Fitting a helical minibinder to an OB-fold domain from Trueperella

Exposed hydrophobic side chains lying among arginines pose a chemical problem: a binder has to cover the greasy surface while accommodating charges that are costly to take out of water. Such was the site on this target, an OB-fold nucleic acid binding domain from Trueperella. Every structure and binding outcome described here was a prediction, with no measured affinity behind it.

Target sequence: MREKSVLTGAVRAITYPGVGTPARLHIRLQTARGIISLIFLSRETIECIDIGSQLTVTGTLTTHRAIPTMFNPSYVVEDSHEQQQ

Starting binder sequence: NKEEQLMIILKFYKIVQSLKYIVQTILYRLKKNKGNKKLIIRYEKIFDFLEDMQFYLEEMFMRVEDQ

Backbone model:
């Protein structure tokens, strides 16, 4: 079985698929270890997540174009600035 | 074309994900019921193969997308 990494960070960018294109969602997450890419295949949207949301993600960390990348990670939205302000 | 290739890759990706779920369910039940140890090892190897296939499809998707 492949090892899983657990990382926490803030959403910096959300890129949605274009109309009529293959469904995939790209999130850039700012973690203590730097920016990582989250790529959700077969998904066009993601609920309860906006720019600035805090996410804890679990998945296999790989590399694409020298950027740490997780495909279809498990995620938890942490209680963050929207609820704590 | 590129978009058709990506759609095909996603179709296979969904199939692999479904197979992984099935194998995980089998493994969970075998371990919970103290099932045959050799059978558990065999299903773990199948799961590892499916994870390798998943990885391959993810890499292929990115390669085609970057064309």
């Amino acid at each position: 079985m492949r090892e899983k990494s657990v990382l926490t960070g803030a959403v910096r960018a959300i890129t949605y698929p274009g109309v009529g294109t293959p469904a995939r969602l790209h999130i850039r997450l700012q973690t203590a270890r730097g920016i990582i890419s989250l790529i959700f295949l077969s998904r066009e949207t993601i609920e309860c997540i906006d720019i600035g949301s805090q996410l804890t993600v679990t998945g296999t960390l790989t590399t694409h174009r020298a950027i740490p990348t997780m495909f279809n990670p498990s995620y938890v939205v942490e209680d963050s600035h929207e609820q704590q302000q | 074309n590129k978009e058709e290739q990506l759609m095909i890759i996603l179709k296979f990706y969904k199939i692999v994900q479904s197979l992984k779920y099935i194998v995980q369910t089998i493994l969970y039940r075998l371990k919970k019921n103290k099932g045959n140890k050799k059978l558990i090892i065999r299903y773990e190897k199948i799961f590892d193969f499916l994870e390798d296939m998943q990885f391959y499809l993810e890499e292929m998707f990115m390669r085609v997308e970057d064309q």

The 67-residue binder laid its first helix against the target's Pro22 loop and Leu41. Its second helix crossed the strand residues Ile39, Leu41 and Phe71 and offered carboxylates to Arg2, Arg24 and Arg65, all on the target. Each design was made from, and compared with, the best so far, called the baseline.

The first design was E51D + F61Y. The binder's Glu51 had grazed the target's Arg2, and Phe61 had rested against its Arg24 and Leu41. By the model, this design was less likely to bind. Asp51 formed a salt bridge with Arg2, and Tyr61 kept both neighbors, so these contacts did not explain the loss.

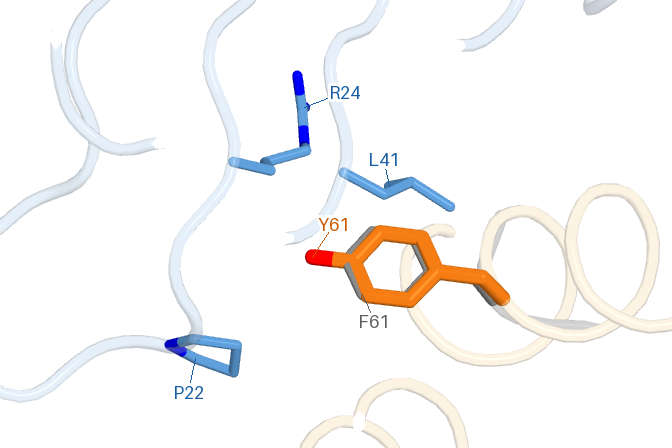
F61Y near the target's Pro22, Arg24 and Leu41, with the old side chain gray, the new one orange and target residues blue. Here and below, any dashes link polar atoms that lie close in one sampled model; some don't hold up in repeat predictions, and the text doesn't count them.

In M62Q + D66Y, the binder gave up a methionine touching the target's Ile39, His64 and Phe71, and an aspartate that hydrogen-bonded to His64 and paired with Arg65. The combination was predicted to be strongly deleterious. No reliable pose emerged, plausibly because hydrophobic cover and a charge pair were removed together.

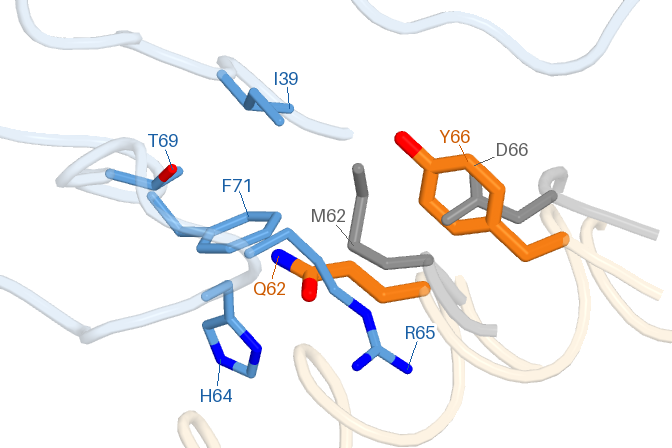
M62Q + D66Y near the target's Ile39, His64, Arg65 and Phe71.

D52G + E65R changed two binder acids, which had formed salt bridges with the target's Arg2 and Arg24, respectively. The model rated binding far less likely and could not place the binder with confidence. Arg65 on the binder would have faced a like charge, and glycine tends to destabilize helices.

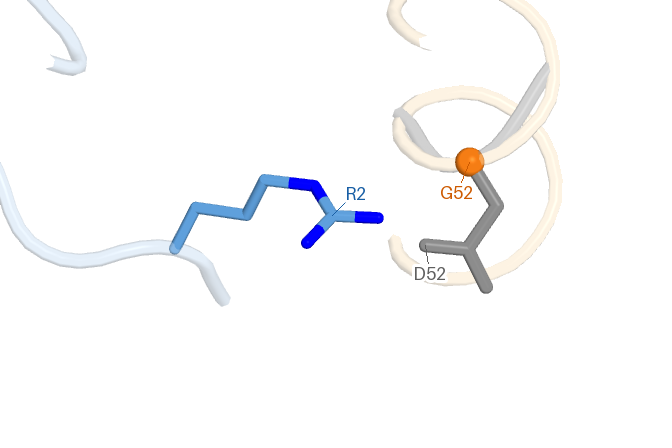
D52G, laid onto the earlier design's pose, near the target's Arg2.

E3D + L10E altered the first helix, where Glu3 had leaned on the target's Pro22 and Leu10 on its Pro22, Ala23 and Leu41. The predicted effect was severely deleterious, leaving the pose uncertain. Burying a carboxylate among nonpolar groups was a likely cost.

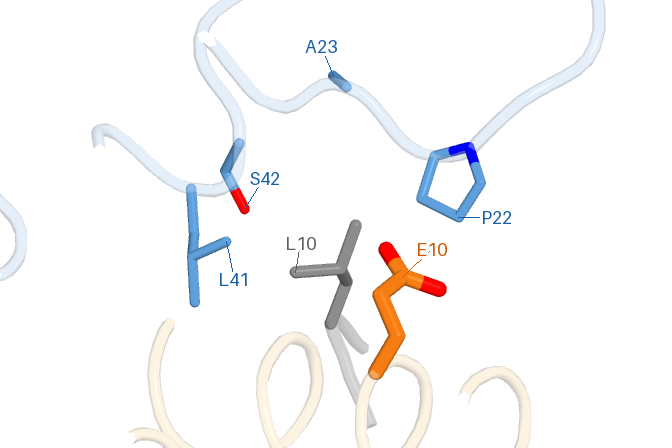
L10E near the target's Pro22, Ala23, Leu41 and Ser42.

D52W + E58L replaced the binder acids that had met the target's Arg2 and Phe71, respectively. This design was much less likely to bind, by the model, and had no dependable pose. Losing two negative charges beside a basic surface may have outweighed any added hydrophobic packing.

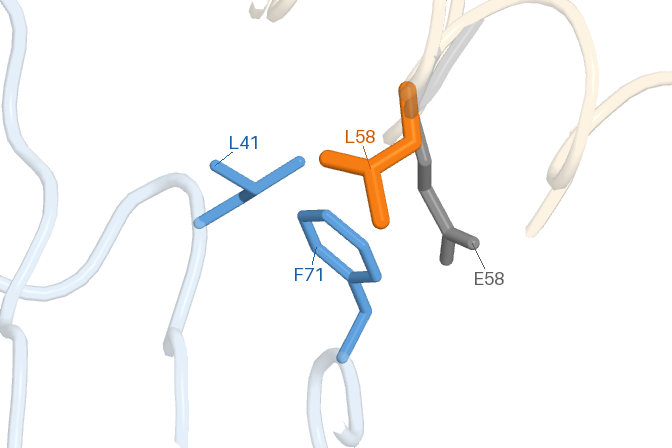
E58L, laid onto the earlier design's pose, near the target's Leu41 and Phe71.

Next came E3Q + M62W, at binder positions that had touched the target's Pro22 and its Ile39, His64 and Phe71 cluster. It was predicted to be highly deleterious, with no settled placement. A rigid indole may not have fitted where flexible methionine had.

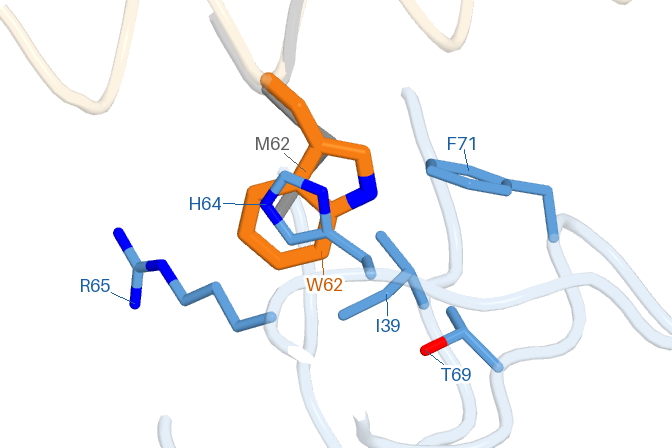
M62W near the target's Ile39, His64, Arg65 and Phe71.

E3Q + E65K changed the binder glutamates beside the target's Pro22 and Arg24. Modelled binding became far less likely, and the pose was again unreliable. Lysine, like arginine before it, would have turned attraction to Arg24 into repulsion.

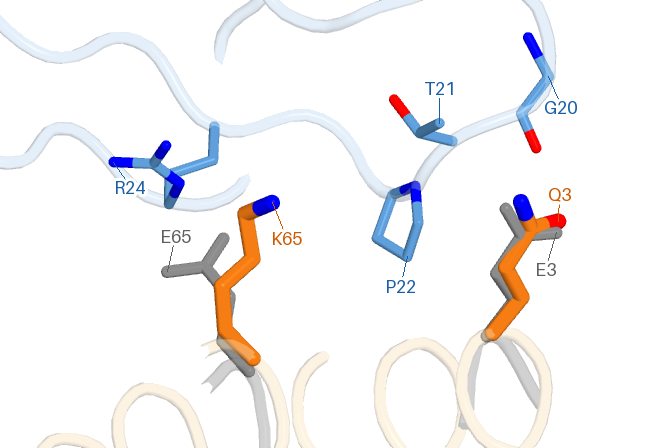
E3Q + E65K near the target's Gly20, Thr21, Pro22 and Arg24.

With L6E + D66T, the binder exchanged a leucine lying on the target's Pro22 and the aspartate engaging its His64 and Arg65. The prediction was strongly deleterious, without a trustworthy complex. Glutamate probably made a poorer cover for proline, and threonine could not supply a salt bridge.

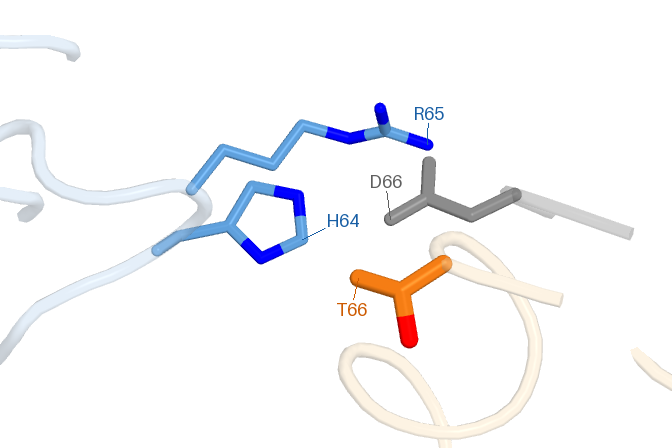
D66T near the target's His64 and Arg65.

E59R + F61L involved the binder's Glu59, which had only brushed the target's Thr62, and the phenylalanine against its Arg24 and Leu41. The model found binding much less likely and gave no convincing pose. Leucine may have lacked the broad, flat face needed there.

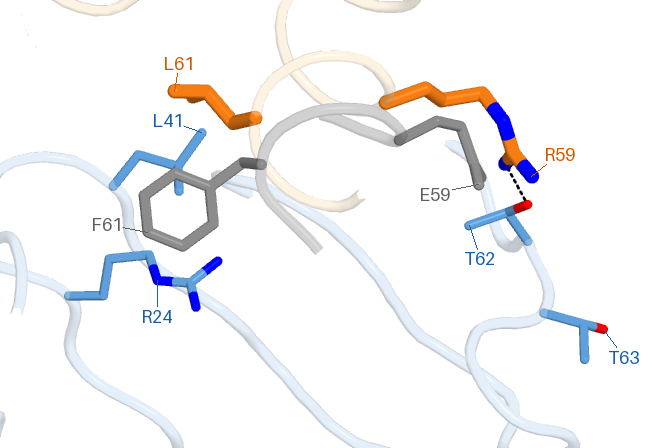
F61L + E59R near the target's Arg24, Leu41, Thr62 and Thr63.

L10Y + F47L changed the binder leucine among the target's Pro22, Ala23 and Leu41, plus a phenylalanine with no persistent target contact. This pair was predicted to be very deleterious, and the arrangement was unresolved. Tyrosine was perhaps too large for the space.

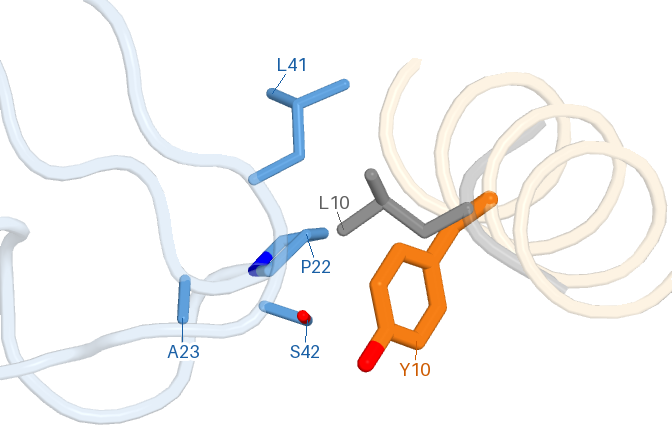
L10Y near the target's Pro22, Ala23, Leu41 and Ser42.

L10I + R42K revisited that leucine, along with the binder's Arg42, which had made no lasting contact. The predicted effect was about neutral, so the baseline stayed. Ile10 kept the target's Pro22 and Leu41 and traded Ala23 for Ser42, while Lys42 remained unengaged. Other contacts shifted, but a same-sized hydrophobe seemed tolerable.

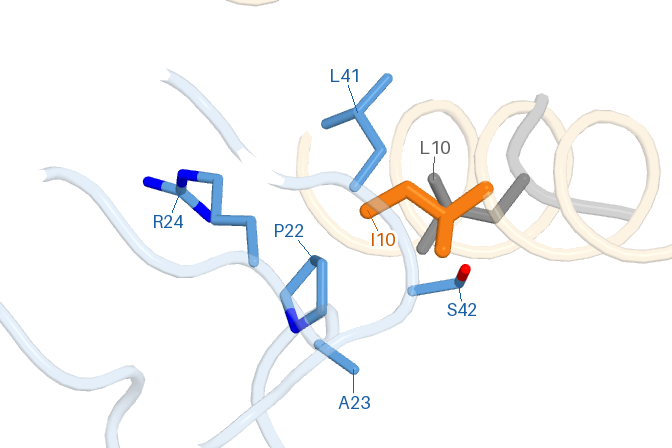
L10I near the target's Pro22, Ala23, Leu41 and Ser42.

E59V + D66N replaced the binder glutamate skimming the target's Thr62 and the aspartate at its His64 and Arg65. By the model, binding was far less likely, with no credible pose. Asparagine preserved aspartate's shape, hinting that charge mattered, although valine's poor helix propensity could also have contributed.

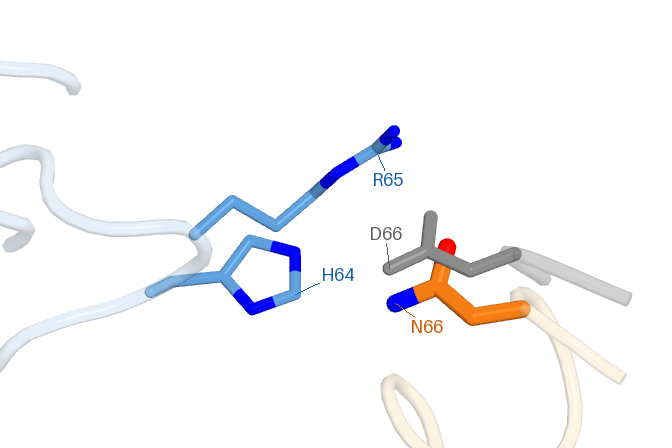
D66N near the target's His64 and Arg65.

Y13L + E51R changed the binder tyrosine resting on the target's Leu41 and Asn72, and the glutamate near its Arg2. The design was predicted to be sharply deleterious and could not be positioned reliably. Lost aromatic surface or repulsion from Arg2 could have been responsible.

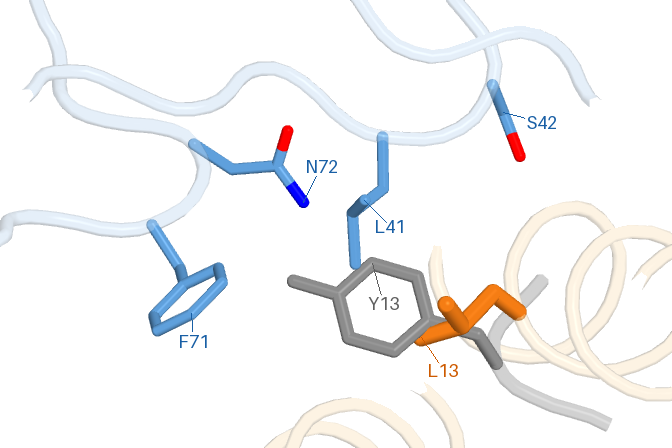
Y13L near the target's Leu41, Ser42, Phe71 and Asn72.

E51D + E59K altered two binder glutamates on the fringes of the target's Arg2 and Thr62. It was more likely to bind, by the model, and became the baseline. Asp51 took over the Arg2 salt bridge from Asp52, Lys59 made no sustained contact, and Phe61 reached the target's Pro22. The shorter acid may have been better placed, but neither mutation was tested alone.

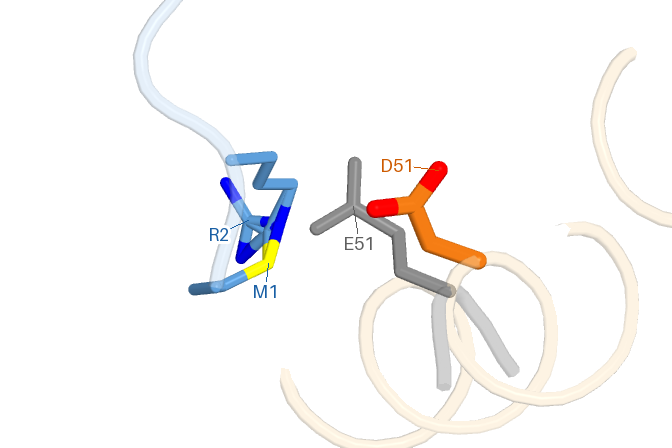
E51D near the target's Met1 and Arg2.

On this baseline, E3V + F61Y changed a glutamate grazing the target's Gly20, Thr21 and Pro22, and the phenylalanine touching its Pro22, Arg24 and Leu41. The pair was predicted to be deleterious. Val3 packed against Pro22 and the second helix gained contacts at the target's N-terminus, but Tyr61 lost Pro22, and the binder's Leu10 and Tyr13 also lost contacts. Both designs containing Tyr61 had fallen behind, suggesting an unwelcome hydroxyl.

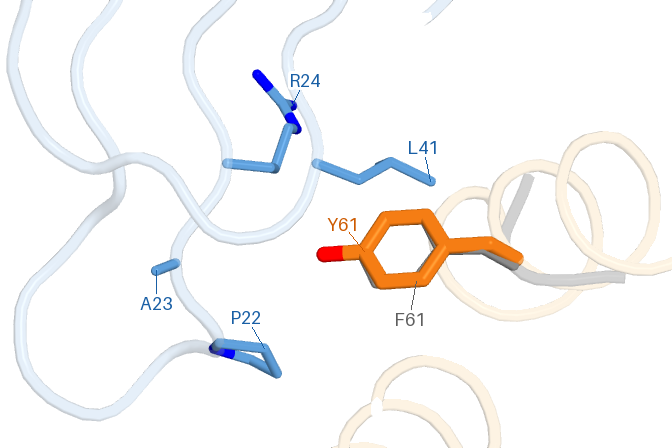
F61Y near the target's Pro22, Ala23, Arg24 and Leu41.

M7I + E65Q substituted the binder methionine on the target's Pro22 and the glutamate paired with its Arg24. The model made this design much less likely to bind. Ile7 lost steady contact, and Gln65 kept only a hydrogen bond to Arg24. New salt bridges to the target's Lys4 and Arg2 apparently did not compensate.

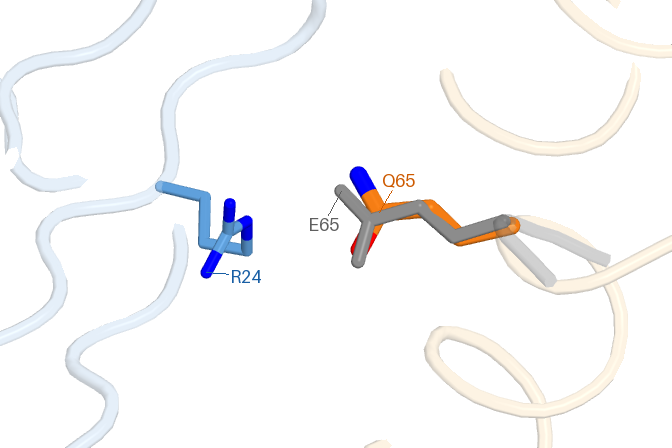
E65Q near the target's Arg24.

L10I + F55A changed the binder leucine beside the target's Pro22, Ala23 and Leu41, and a phenylalanine that had scarcely reached its Thr62. The combination was predicted to be strongly beneficial and became the baseline. Ile10 again met Pro22, Leu41 and Ser42. Ala55 packed against the target's Arg2, and the binder's Phe47 and Asp48 engaged Met1, although a few contacts elsewhere disappeared. Since L10I had appeared in a neutral design, removing the ring may have helped by making room for the target's N-terminus, but F55A was never isolated.

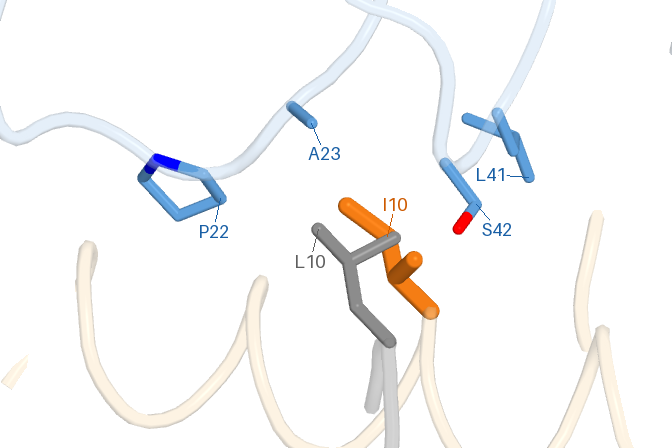
L10I near the target's Pro22, Ala23, Leu41 and Ser42.

E3I + Y13Q replaced binder residues lying against the target's Thr21 and Pro22, and its Leu41 and Asn72, respectively. Binding became far less likely, by the model. Ile3 retained Pro22, while Gln13 still touched Leu41 and hydrogen-bonded to its backbone and to Ser42 and Asn72. The binder's Phe61 lost the target's Ile39. The new hydrogen bonds may simply have replaced bonds to water, without making up for the missing ring.

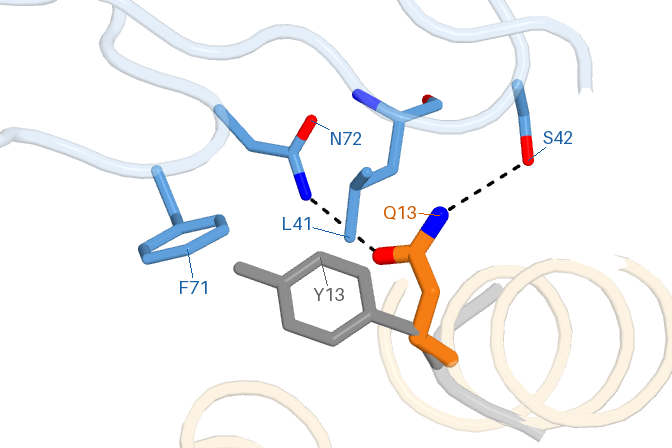
Y13Q near the target's Leu41, Ser42, Phe71 and Asn72.

The best design overall carried L10I + E51D + F55A + E59K. It had a confidently predicted interface and was much more likely to bind than the start, by the model.

Final binder sequence: NKEEQLMIIIKFYKIVQSLKYIVQTILYRLKKNKGNKKLIIRYEKIFDFLDDMQAYLEKMFMRVEDQ

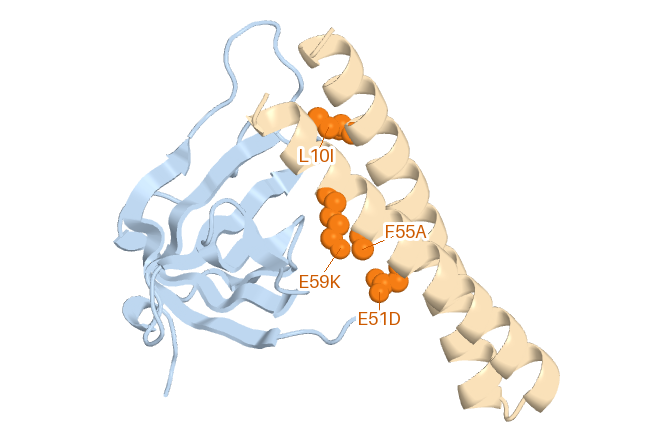
The final complex, with the target pale blue, the binder pale orange and side chains that differ from the start shown as orange spheres.

With every mutation tested in a pair, the preferences of single positions remained inferences. The predictions favored a fitted hydrophobic center: binder Leu6, Met7 and isoleucine or leucine at 10 around the target's Pro22, with Tyr13 and Phe61 over its Leu41, and flexible Met62 against its His64 and Phe71. Around that center they favored binder acids, with Asp51 and Glu58 at the target's Arg2, Glu65 at Arg24, and Asp66 at His64 and Arg65, plus a small residue at binder position 55. They argued against neutralizing or reversing those charges, putting acids at binder positions 6 or 10, enlarging 10 or 62, and replacing Tyr13 or Phe61, even when the replacement offered more hydrogen bonds.